# Reading a nanobody interface on a DUF4240 domain-containing protein

The target is a DUF4240 domain-containing protein, and the binder is a nanobody, with residues in each chain numbered in sequence from one.

Target sequence: MNTHQFWQLIEAARHQAPDPDDGGDVVRRATSRLAAHPAEEIVATEQVLWDLMADSYGDPLWAAAYVINGGCSDDGFDYFRGWLIAQGREAFERVTADPDALAELPVVRTAAAVGSPLECEEMLTVAWDAHFIATGAPSLTMPPPSGTPSRTPTGTSGSTIAVKWRGGCPA

Starting nanobody: QVQLQESGGGLVQAGGSLRLSCAASGNISSFARMGWYRQAPGKEREFVAGITRFYTVYADSVKGRFTISRDNAKNTVYLQMNSLKPEDTAVYYCAAAESRSSLAYWGQGTQVTVSS

Modelled complex:
């Protein structure tokens, strides 16, 4: 599955989701849909996910997530980007290019107001979960995706210099 | 070093129940996938049930009768086996794999015997 096909899968999942603003509702539909694909397409989706996580990694977006969620660890930033992927291609690309666009989303204003963090850890394992479901779990493992895994999506990339928060979203 | 140890096996009458436990010596929150497998005498090891952080999966032969669960606070994975049948007689193995790793860890097994 390539990046375009992945976004089509997310959009279909969003249409089925009871609450498309909830990353969990979206990712569960996406996982079920992905599990119906051939195993090699499921495996290829892991590389697409890593690419999207790398594309959305940046200090301005991390600062925005920190403000919205009332704090944001390395793991919290991974989970926030998982949620952002669940919002679909248009939202993902707009917010990645300009994190201030998050303020235009009603769900973001609501989450900030009630102190409910926007996170979707489940998105980070969507390909592994779908593969496990699709194969009837004949083993606990999935073949690694082709290509380099050098772009790790985790905030524990460790290379993050105690990341000088410029306070890019002081508000 | 991760070690898995199964317990809770034994002899039970058909229609009865058992609860298997799998204790991990490491933190099982690092395991993205855990499962139960079984091997009857003269047969190959077969999948019984699996659990991830978000999903459970069951072999068709045990659906509706067996339930897999995990308790991260106790570092333990469970297999609740209800409505047991003689064909469930086997050595049951716990297995676990870390997130995005091809390596799996196995327990030593626990015997389950279901008498008719």
């Amino acid at each position: 599955m390539n990046t375009h096909q992945f976004w089509q899968l997310i959009e279909a999942a969003r249409h089925q989701a009871p609450d498309p603003d909830d990353g969990g509702d979206v990712v569960r539909r996406a996982t079920s849909r992905l599990a119906a694909h051939p195993a090699e397409e499921i495996v290829a989706t892991e590389q697409v996910l890593w690419d999207l996580m790398a594309d959305s990694y940046g200090d301005p977006l991390w600062a925005a997530a920190y403000v919205i969620n009332g704090g944001c660890s390395d793991d919290g930033f991974d989970y926030f980007r998982g949620w952002l992927i669940a919002q679909g291609r248009e939202a993902f690309e707009r917010v990645t290019a300009d994190p201030d666009a998050l303020a235009e989303l009603p769900v973001v204003r609501t989450a900030a107001a009630v102190g409910s963090p926007l996170e979707c850890e489940e998105m980070l394992t969507v390909a592994w979960d779908a593969h496990f479901i699709a194969t009837g779990a004949p083993s606990l493992t999935m073949p690694p995706p082709s290509g380099t895994p050098s772009r790790t999506p985790t905030g524990t990339s460790g290379s993050t210099i105690a990341v000088k928060w410029r306070g890019g979203c002081p508000a | 070093q991760v070690q898995l140890q199964e317990s809770g096996g034994g002899l039970v009458q058909a229609g009865g129940s058992l609860r298997l436990s799998c204790a991990a010596s490491g933190n099982i929150s690092s395991f993205a996938r855990m499962g139960w497998y079984r091997q009857a005498p003269g047969k190959e090891r077969e999948f019984v049930a699996g659990i991830t952080r978000f999903y459970t999966v069951y072999a068709d032969s045990v659906k509706g009768r067996f339930t897999i669960s995990r308790d991260n606070a106790k570092n333990t994975v469970y297999l609740q086996m209800n409505s047991l049948k003689p064909e469930d007689t086997a050595v049951y193995y716990c297995a676990a794999a870390e997130s995005r790793s091809s390596l799996a860890y196995w327990g030593q097994g626990t015997q389950v015997t279901v008498s008719s």

Every structure and every verdict on binding below is the output of computation; nothing here has been measured.

## CDR2 at positions 54 and 55

We begin in CDR2 of the binder, where F54 lies against the target's E122. The substitution is F to I at position 54, one hydrophobic side chain for another. How would you classify its effect on binding: increased, decreased or unchanged? Decreased, and by a large margin, in the prediction. The model finds no reliable placement for I54, so there are no new contacts to read. Both residues are hydrophobic, so loss of greasiness does not explain the fall. F54 stays.

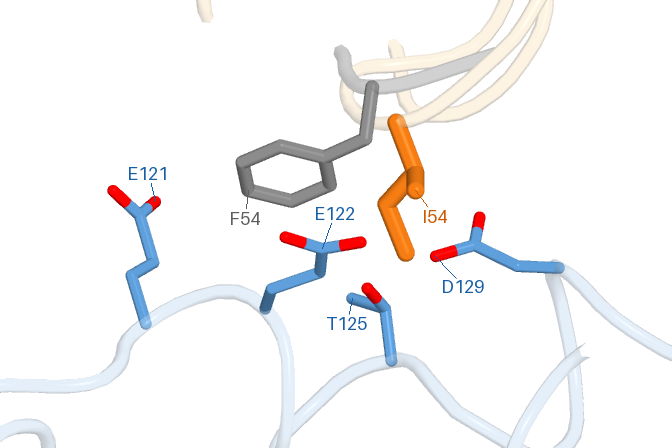
F to I at position 54, laid onto the earlier design's pose, with the old side chain in gray, the new one in orange and target residues E121, E122, T125 and D129 in blue. Here and below, any dashes link polar atoms that lie close in one sampled model; the text counts only contacts that most of the models share.

Next door, the binder's Y55 hydrogen-bonds to T31 and E122 of the target and lies against T31, D129 and I133. Suppose we replace Y with L at position 55. Would you expect the variant to keep, gain or lose binding? It is predicted to gain. L55 gives up both hydrogen bonds and rests on T31, S32 and I133. The pose shifts, bringing the binder's R33 against D129 and T52 against D129 and I133. Perhaps these wider contacts repay the lost hydrogen bonds. L55 joins the incumbent.

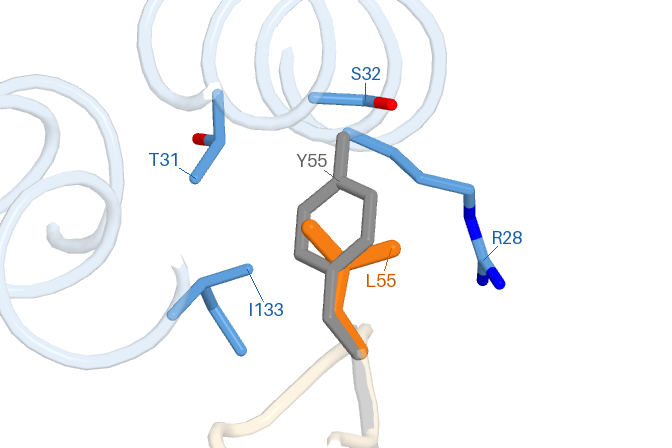
Y to L at position 55, with the old binder laid onto the new pose and target residues R28, T31, S32 and I133 drawn.

## CDR1 position 33 and its neighbours in CDR2 and CDR3

Now to CDR1. The incumbent's R33 sits against W128, D129 and F132 of the target, forms a salt bridge with D129, and hydrogen-bonds through its side chain to the backbone of L140. Take R to K at position 33, which keeps the positive charge. Should it be a priority when choosing which binders to make? No; predicted binding falls steeply, and no trustworthy pose emerges. The inference is that charge alone is not enough here: lysine has fewer ways to hydrogen-bond than arginine. R33 remains.

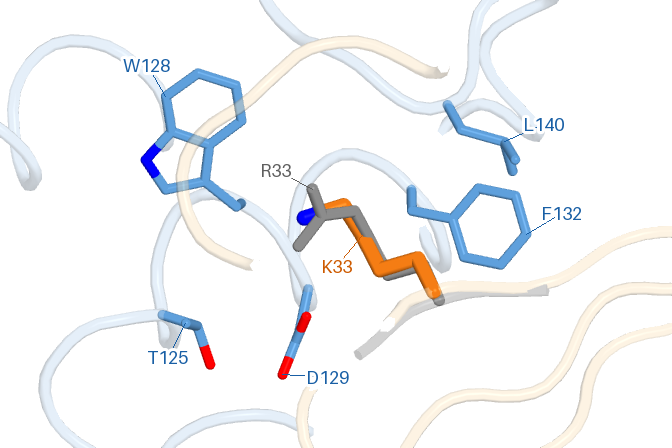
R to K at position 33, laid onto the earlier design's pose, with target residues T125, W128, D129, F132 and L140 drawn.

Two substitutions arrive together in the next round: V to T at position 57 in CDR2, and S to P at position 102 in CDR3. V57 rests on the target's I133, while S102 makes only slight contact with W128 and T141. Does the pair reduce binding? No, the prediction is that it increases it. T57 still rests on I133 and adds a side-chain hydrogen bond to that residue's backbone; P102 grazes W128 and S139. The new hydrogen bond may help, but the round cannot divide the credit. Both changes carry forward.

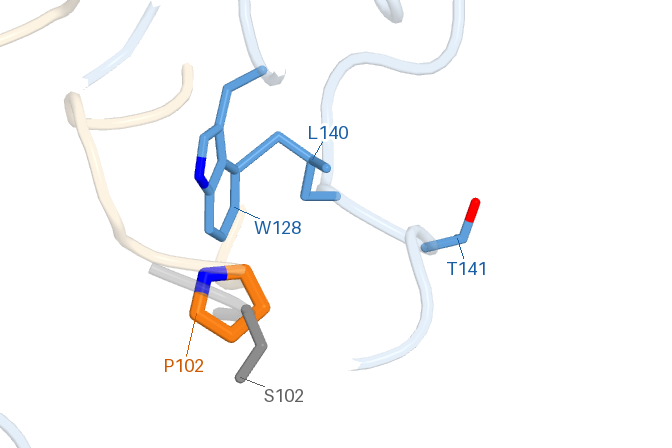
S to P at position 102, with target residues W128, L140 and T141 drawn.

Back at position 33, the arginine still touches W128, D129 and F132 and holds its salt bridge with D129. What if it becomes glycine, R to G? Is that harmful or helpful to the complex? Harmful, and severely so, by prediction. G33 makes only faint contact with W128 and F132. The pose shifts: the binder's Y37 gains side-chain hydrogen bonds to the backbones of F132 and I133 and meets G136 instead of P138, while F47 loses F132 and G136. Glycine has no side chain to answer D129, and the new Y37 contacts apparently do not make up for that. The arginine stays.

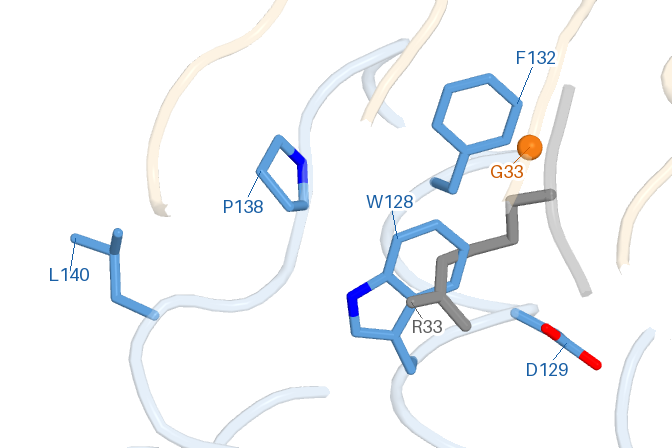
R to G at position 33, with target residues W128, D129, F132, P138 and L140 drawn.

Consider another pair: T to L at position 57 and R to Y at position 100 in CDR3. T57 holds I133 by contact and by its hydrogen bond to the backbone, and R100 lies against W50 and L124 of the target. Is the pair likely to strengthen binding? No; it is predicted to weaken it greatly. L57 touches T31 and I133 without the hydrogen bond, and Y100 moves to W128. In the shifted pose, Y37 hydrogen-bonds to the backbone of F132 and trades P138 for G136, while F47 trades F132 and G136 for I133. Leucine's side chain cannot hydrogen-bond, which may be part of the cost, but the two changes are not separated. Neither is kept.

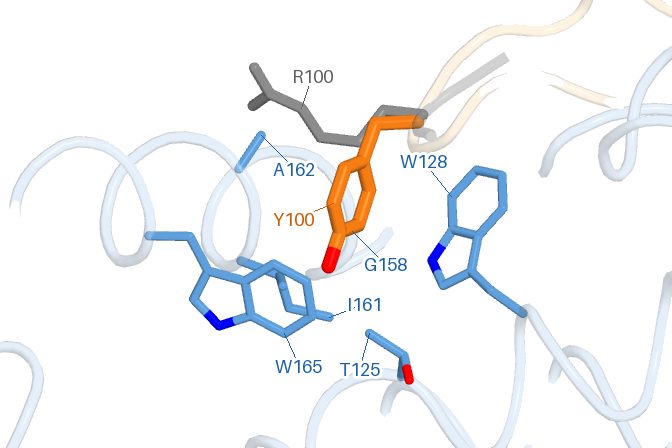
R to Y at position 100, with the old binder laid onto the new pose and target residues T125, W128, G158, I161, A162 and W165 drawn.

Position 33 faces two aromatic residues, W128 and F132, as well as the acidic D129. So try R to L there, giving up the salt bridge for a hydrophobic side chain. Does predicted binding increase, decrease or stay unchanged? It decreases, plainly, though less drastically than with glycine. L33 lies against W128, F132 and P138. A32 and A97 of the binder now reach W128, and L103 reaches P138, but Y37 loses P138, T52 loses D129 and F54 loses V27. Leucine suits the aromatic surface, yet it probably leaves D129's charge unanswered. R33 holds its place.

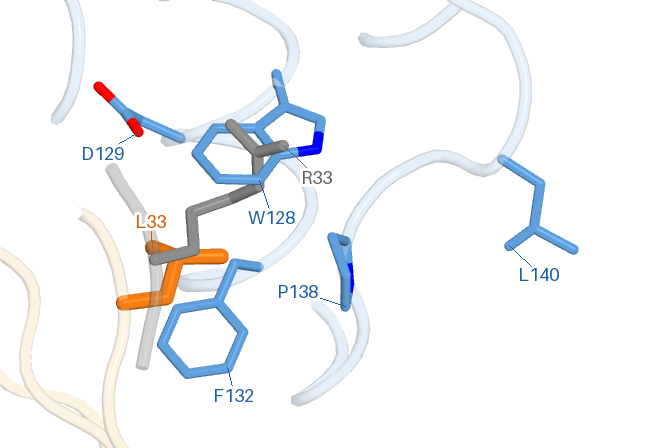
R to L at position 33, with target residues W128, D129, F132, P138 and L140 drawn.

## CDR2 positions 50 to 52, with CDR1 and CDR3 alongside

The incumbent's T52 rests on D129, F132 and I133, and its A104, in CDR3, rests on S139. Now make T to D at position 52 and A to P at position 104. Would you expect the double variant to keep, gain or lose binding? It is expected to lose a great deal, and the model commits to no pose. An acidic side chain placed near the acidic D129 invites repulsion, a likely contributor, although the proline came along too. The incumbent is unchanged.

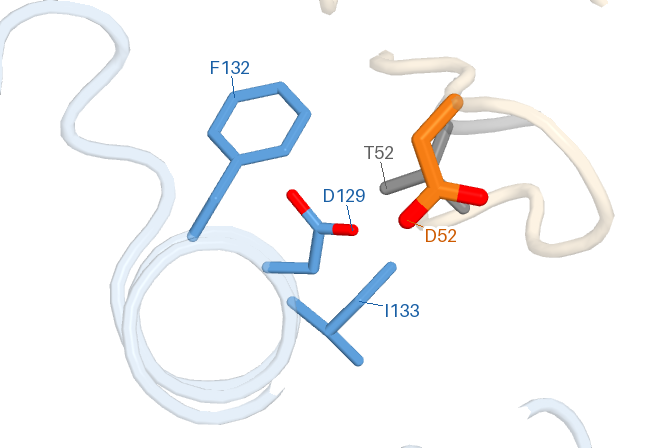
T to D at position 52, laid onto the earlier design's pose, with target residues D129, F132 and I133 drawn.

What about R to Q at position 33, where the arginine pairs with D129 and touches W128 and F132? Glutamine is polar but uncharged. Should we prioritize it? There is no particular reason to; predicted binding is about the same. Q33 hydrogen-bonds to D129 and to the backbone of W128, and rests on F132. The pose moves, with F31 reaching E121 and E122, S99 reaching T125, and R53 leaving E122. Perhaps hydrogen bonding to D129 stands in for the salt bridge. With no gain, the incumbent keeps its arginine.

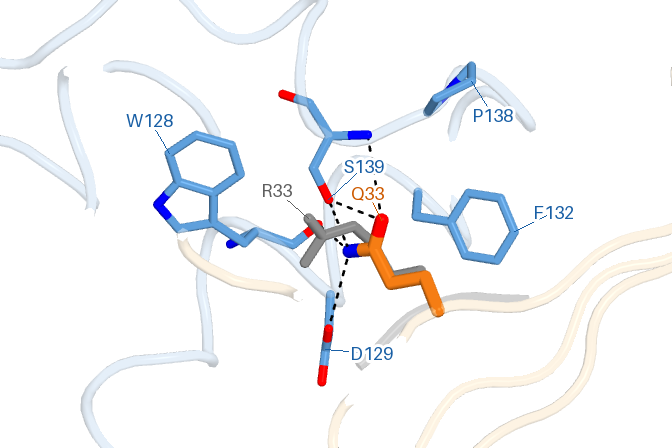
R to Q at position 33, with the old binder laid onto the new pose and target residues W128, D129, F132, P138 and S139 drawn.

Some residues hardly meet the target at all. G50 in CDR2 only brushes F132, and P102 only brushes W128 and S139. Put G to I at position 50 together with P to Y at position 102. Does this reduce binding? Yes, heavily, in the prediction, and no dependable pose is left to inspect. Both substitutions add bulk, so crowding is a fair guess, but which one matters more is unknown. Neither is adopted.

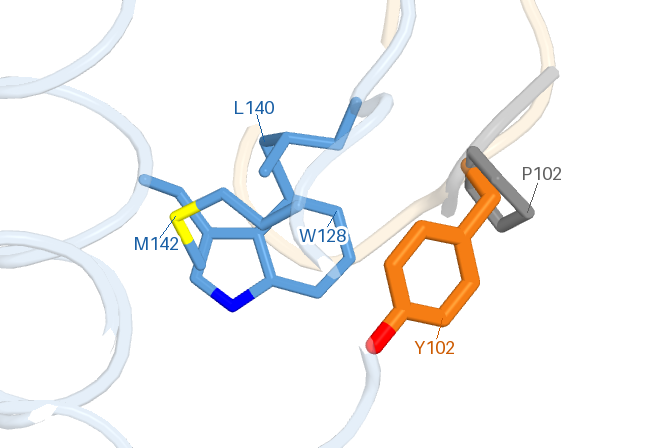
P to Y at position 102, laid onto the earlier design's pose, with target residues W128, L140 and M142 drawn.

Return to T52, resting on D129, F132 and I133, and change it alone: T to E at position 52. Is this harmful or helpful to the complex? Harmful, with a large predicted loss and no settled pose. This time nothing else has changed, so the loss belongs to the glutamate. Negative charge close to D129 is the plain suspect, in keeping with the aspartate round. T52 stays.

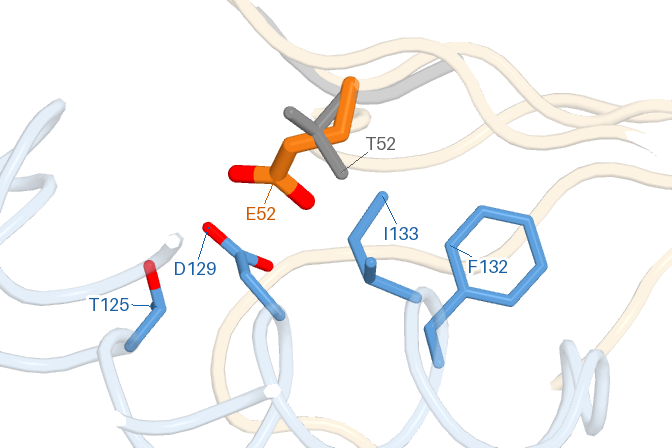
T to E at position 52, laid onto the earlier design's pose, with target residues T125, D129, F132 and I133 drawn.

L55 touches T31, S32 and I133, and P102 still only skims W128 and S139. Substitute L to F at position 55 and P to V at position 102. Is binding likely to strengthen? No, it is predicted to weaken, by a clear but not extreme amount. F55 adds R28 to its contacts, and V102 settles on T141. Meanwhile R33 loses its contact with D129, and T52 loses I133. The larger ring may disturb its neighbours, but the valine could share the blame. Both are dropped.

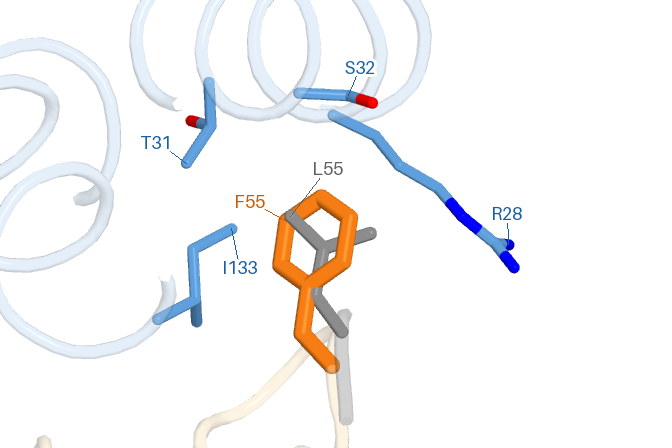
L to F at position 55, with target residues R28, T31, S32 and I133 drawn.

I51 has only a slight brush with F132. Trim it, I to A at position 51. How would you classify the effect on binding? Increased, according to the prediction. Yet A51 brushes F132 just as lightly, and T52 actually loses its contact with F132. The contacts do not explain the gain. A51 enters the incumbent all the same.

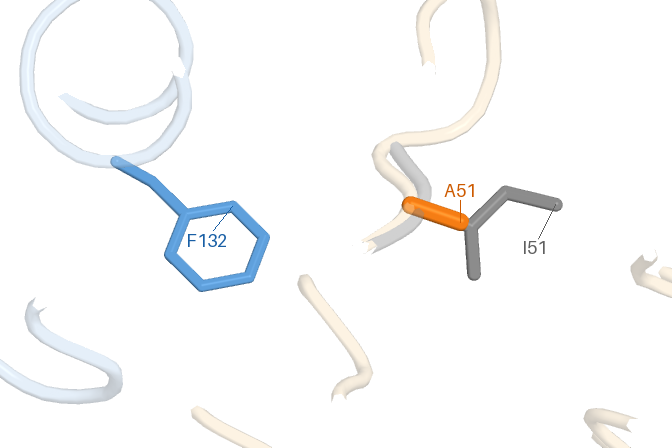
I to A at position 51, with target residue F132 drawn.

## CDR2 again, with CDR1 and CDR3

L55 still rests on T31, S32 and I133, while S99 in CDR3 lightly meets T125 and W128. Now pair L to I at position 55 with S to N at position 99. Would this variant keep, gain or lose binding? It is likely to lose much of it, by prediction. I55 touches the same three residues, and N99 rests on T125. T52 gains F132 and A104 gains P138, but F54 loses V27 and T57 loses its hydrogen bond to the backbone of I133. That lost bond may contribute, though it hardly accounts for so large a fall. The incumbent stands.

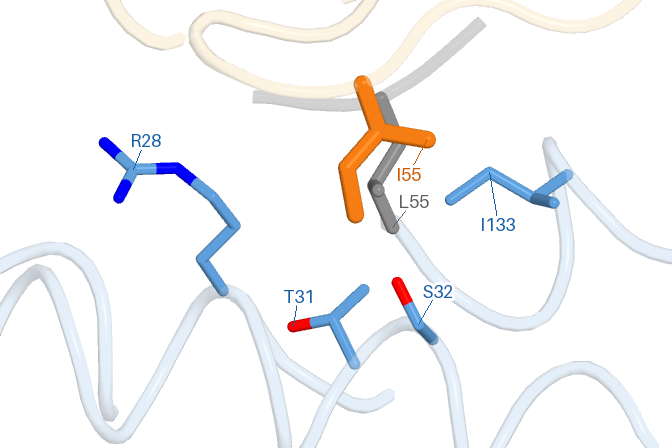
L to I at position 55, with target residues R28, T31, S32 and I133 drawn.

F31 in CDR1 lies against E121 and E122, two acidic residues, and R33 keeps its pairing with D129 and its contacts with W128 and F132. Take F to R at position 31 with R to G at position 33. Is this a variant to prioritize? No; predicted binding drops sharply, and the pose cannot be trusted. An arginine facing two glutamates looks attractive on charge, but any benefit does not rescue the pair. Glycine at 33 did badly alone, so it probably matters here too. Both positions revert.

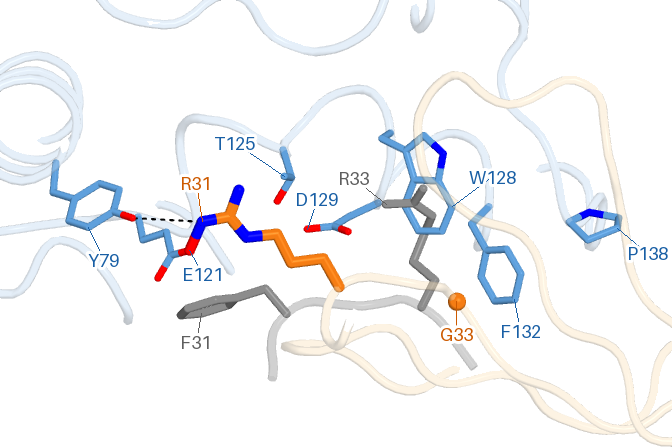
F to R at position 31 and R to G at position 33, with target residues Y79, E121, T125, W128, D129, F132 and P138 drawn.

Next, reverse the charge at 33, R to E, and add T to E at position 57. The residues replaced are the salt-bridge partner of D129 and the threonine bonded to the backbone of I133. Does the pair reduce binding? Yes, by a wide predicted margin, again without a convincing pose. Glutamate at 33 would set negative against negative at D129, a likely problem, though the share due to position 57 is unresolved. The incumbent keeps R33 and T57.

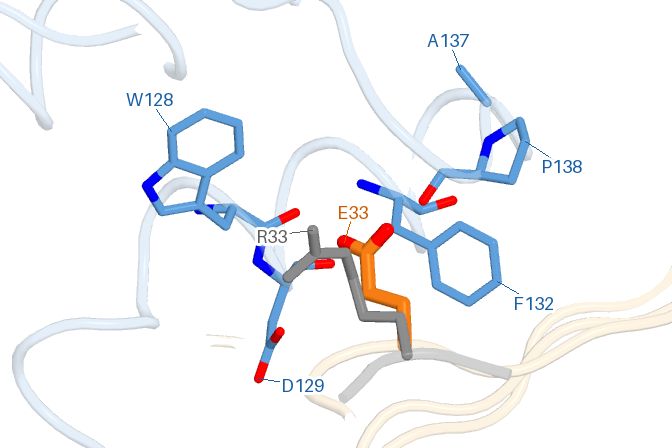
R to E at position 33, laid onto the earlier design's pose, with target residues W128, D129, F132, A137 and P138 drawn.

F54 now touches G24, V27, R28 and E122, and S101 in CDR3 merely brushes W128. Substitute F to L at position 54 and S to G at position 101. Harmful or helpful? Helpful, in the prediction. L54 keeps R28 and E122, gives up G24 and V27, and its backbone hydrogen-bonds to R28; G101 brushes W128 as before. That hydrogen bond may help, but the pair cannot be split, and the contacts do not show why leucine is tolerated where isoleucine was not. Both substitutions carry forward.

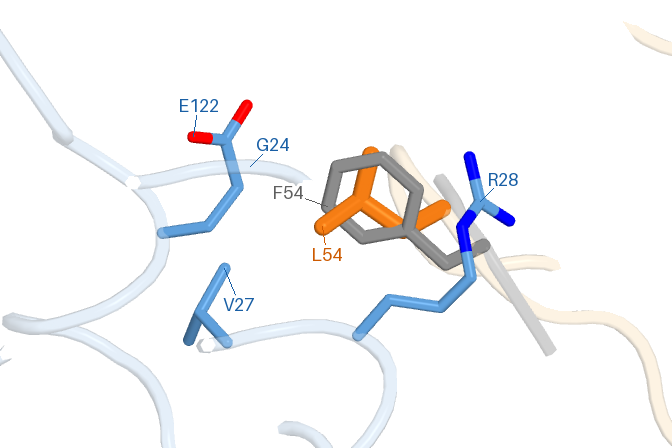
F to L at position 54, with target residues G24, V27, R28 and E122 drawn.

R53 forms a salt bridge with E121 and touches E122, while L55 covers R28, T31, S32 and I133. Change R to N at position 53 and return position 55 from L to Y. Is binding likely to strengthen? No, it is predicted to weaken greatly. N53 touches only E122, Y55 only I133, and T57 loses its hydrogen bond to the backbone of I133. Uncharged asparagine cannot form the salt bridge with E121, a probable part of the loss. The incumbent is retained.

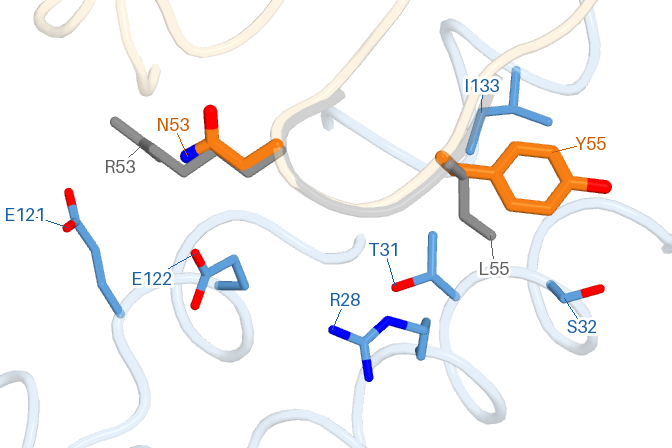
L to Y at position 55 and R to N at position 53, with target residues R28, T31, S32, E121, E122 and I133 drawn.

The overall best is therefore the incumbent carrying A51, L54, L55, T57, G101 and P102, predicted to bind far better than the starting nanobody. Whether it truly binds is unknown.

Final nanobody: QVQLQESGGGLVQAGGSLRLSCAASGNISSFARMGWYRQAPGKEREFVAGATRLLTTYADSVKGRFTISRDNAKNTVYLQMNSLKPEDTAVYYCAAAESRGPLAYWGQGTQVTVSS

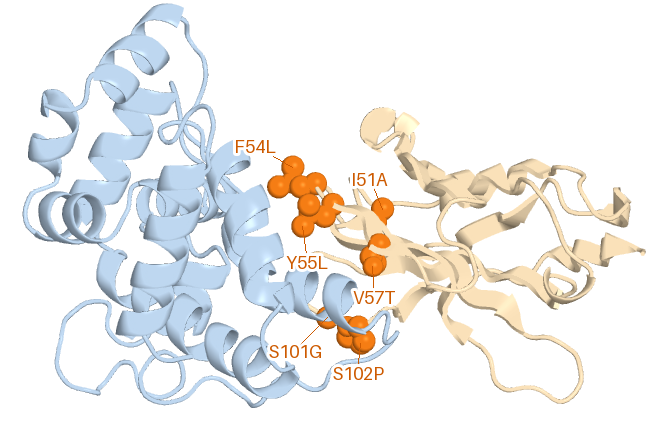
The whole final complex, with the target in pale blue, the binder in pale orange and the side chains that differ from the start as orange spheres.

## What this target wants from a binder

The predictions favor a binder that answers the target's acidic residues and covers the hydrophobic surface between them. At 33, arginine pairs with D129 beside W128 and F132. Glutamine matches it, while lysine, leucine and glycine each fall short alone, so hydrogen-bonding ability seems to matter more than charge by itself. Arginines at 53 and 100 form salt bridges with E121 and E46 in the final model; replacing either went badly, though always alongside another change.

In CDR2, position 55 favors leucine against R28, T31, S32 and I133. Tyrosine to leucine is a clean comparison; phenylalanine, isoleucine and the return to tyrosine were tested only in pairs. Position 57 suits threonine, which can touch I133 and hydrogen-bond to its backbone, though its gain came with P102. Position 54 accepts leucine, at least with G101, but isoleucine failed in the starting design. Position 51 favors small alanine, for reasons the contacts do not reveal.

What should be avoided? Above all, acidic side chains near D129: glutamate at 52 fails alone, and the acidic pairs at 52 and 33 agree. Be cautious, too, about added bulk at 50 and 102, where the evidence comes only from combined changes.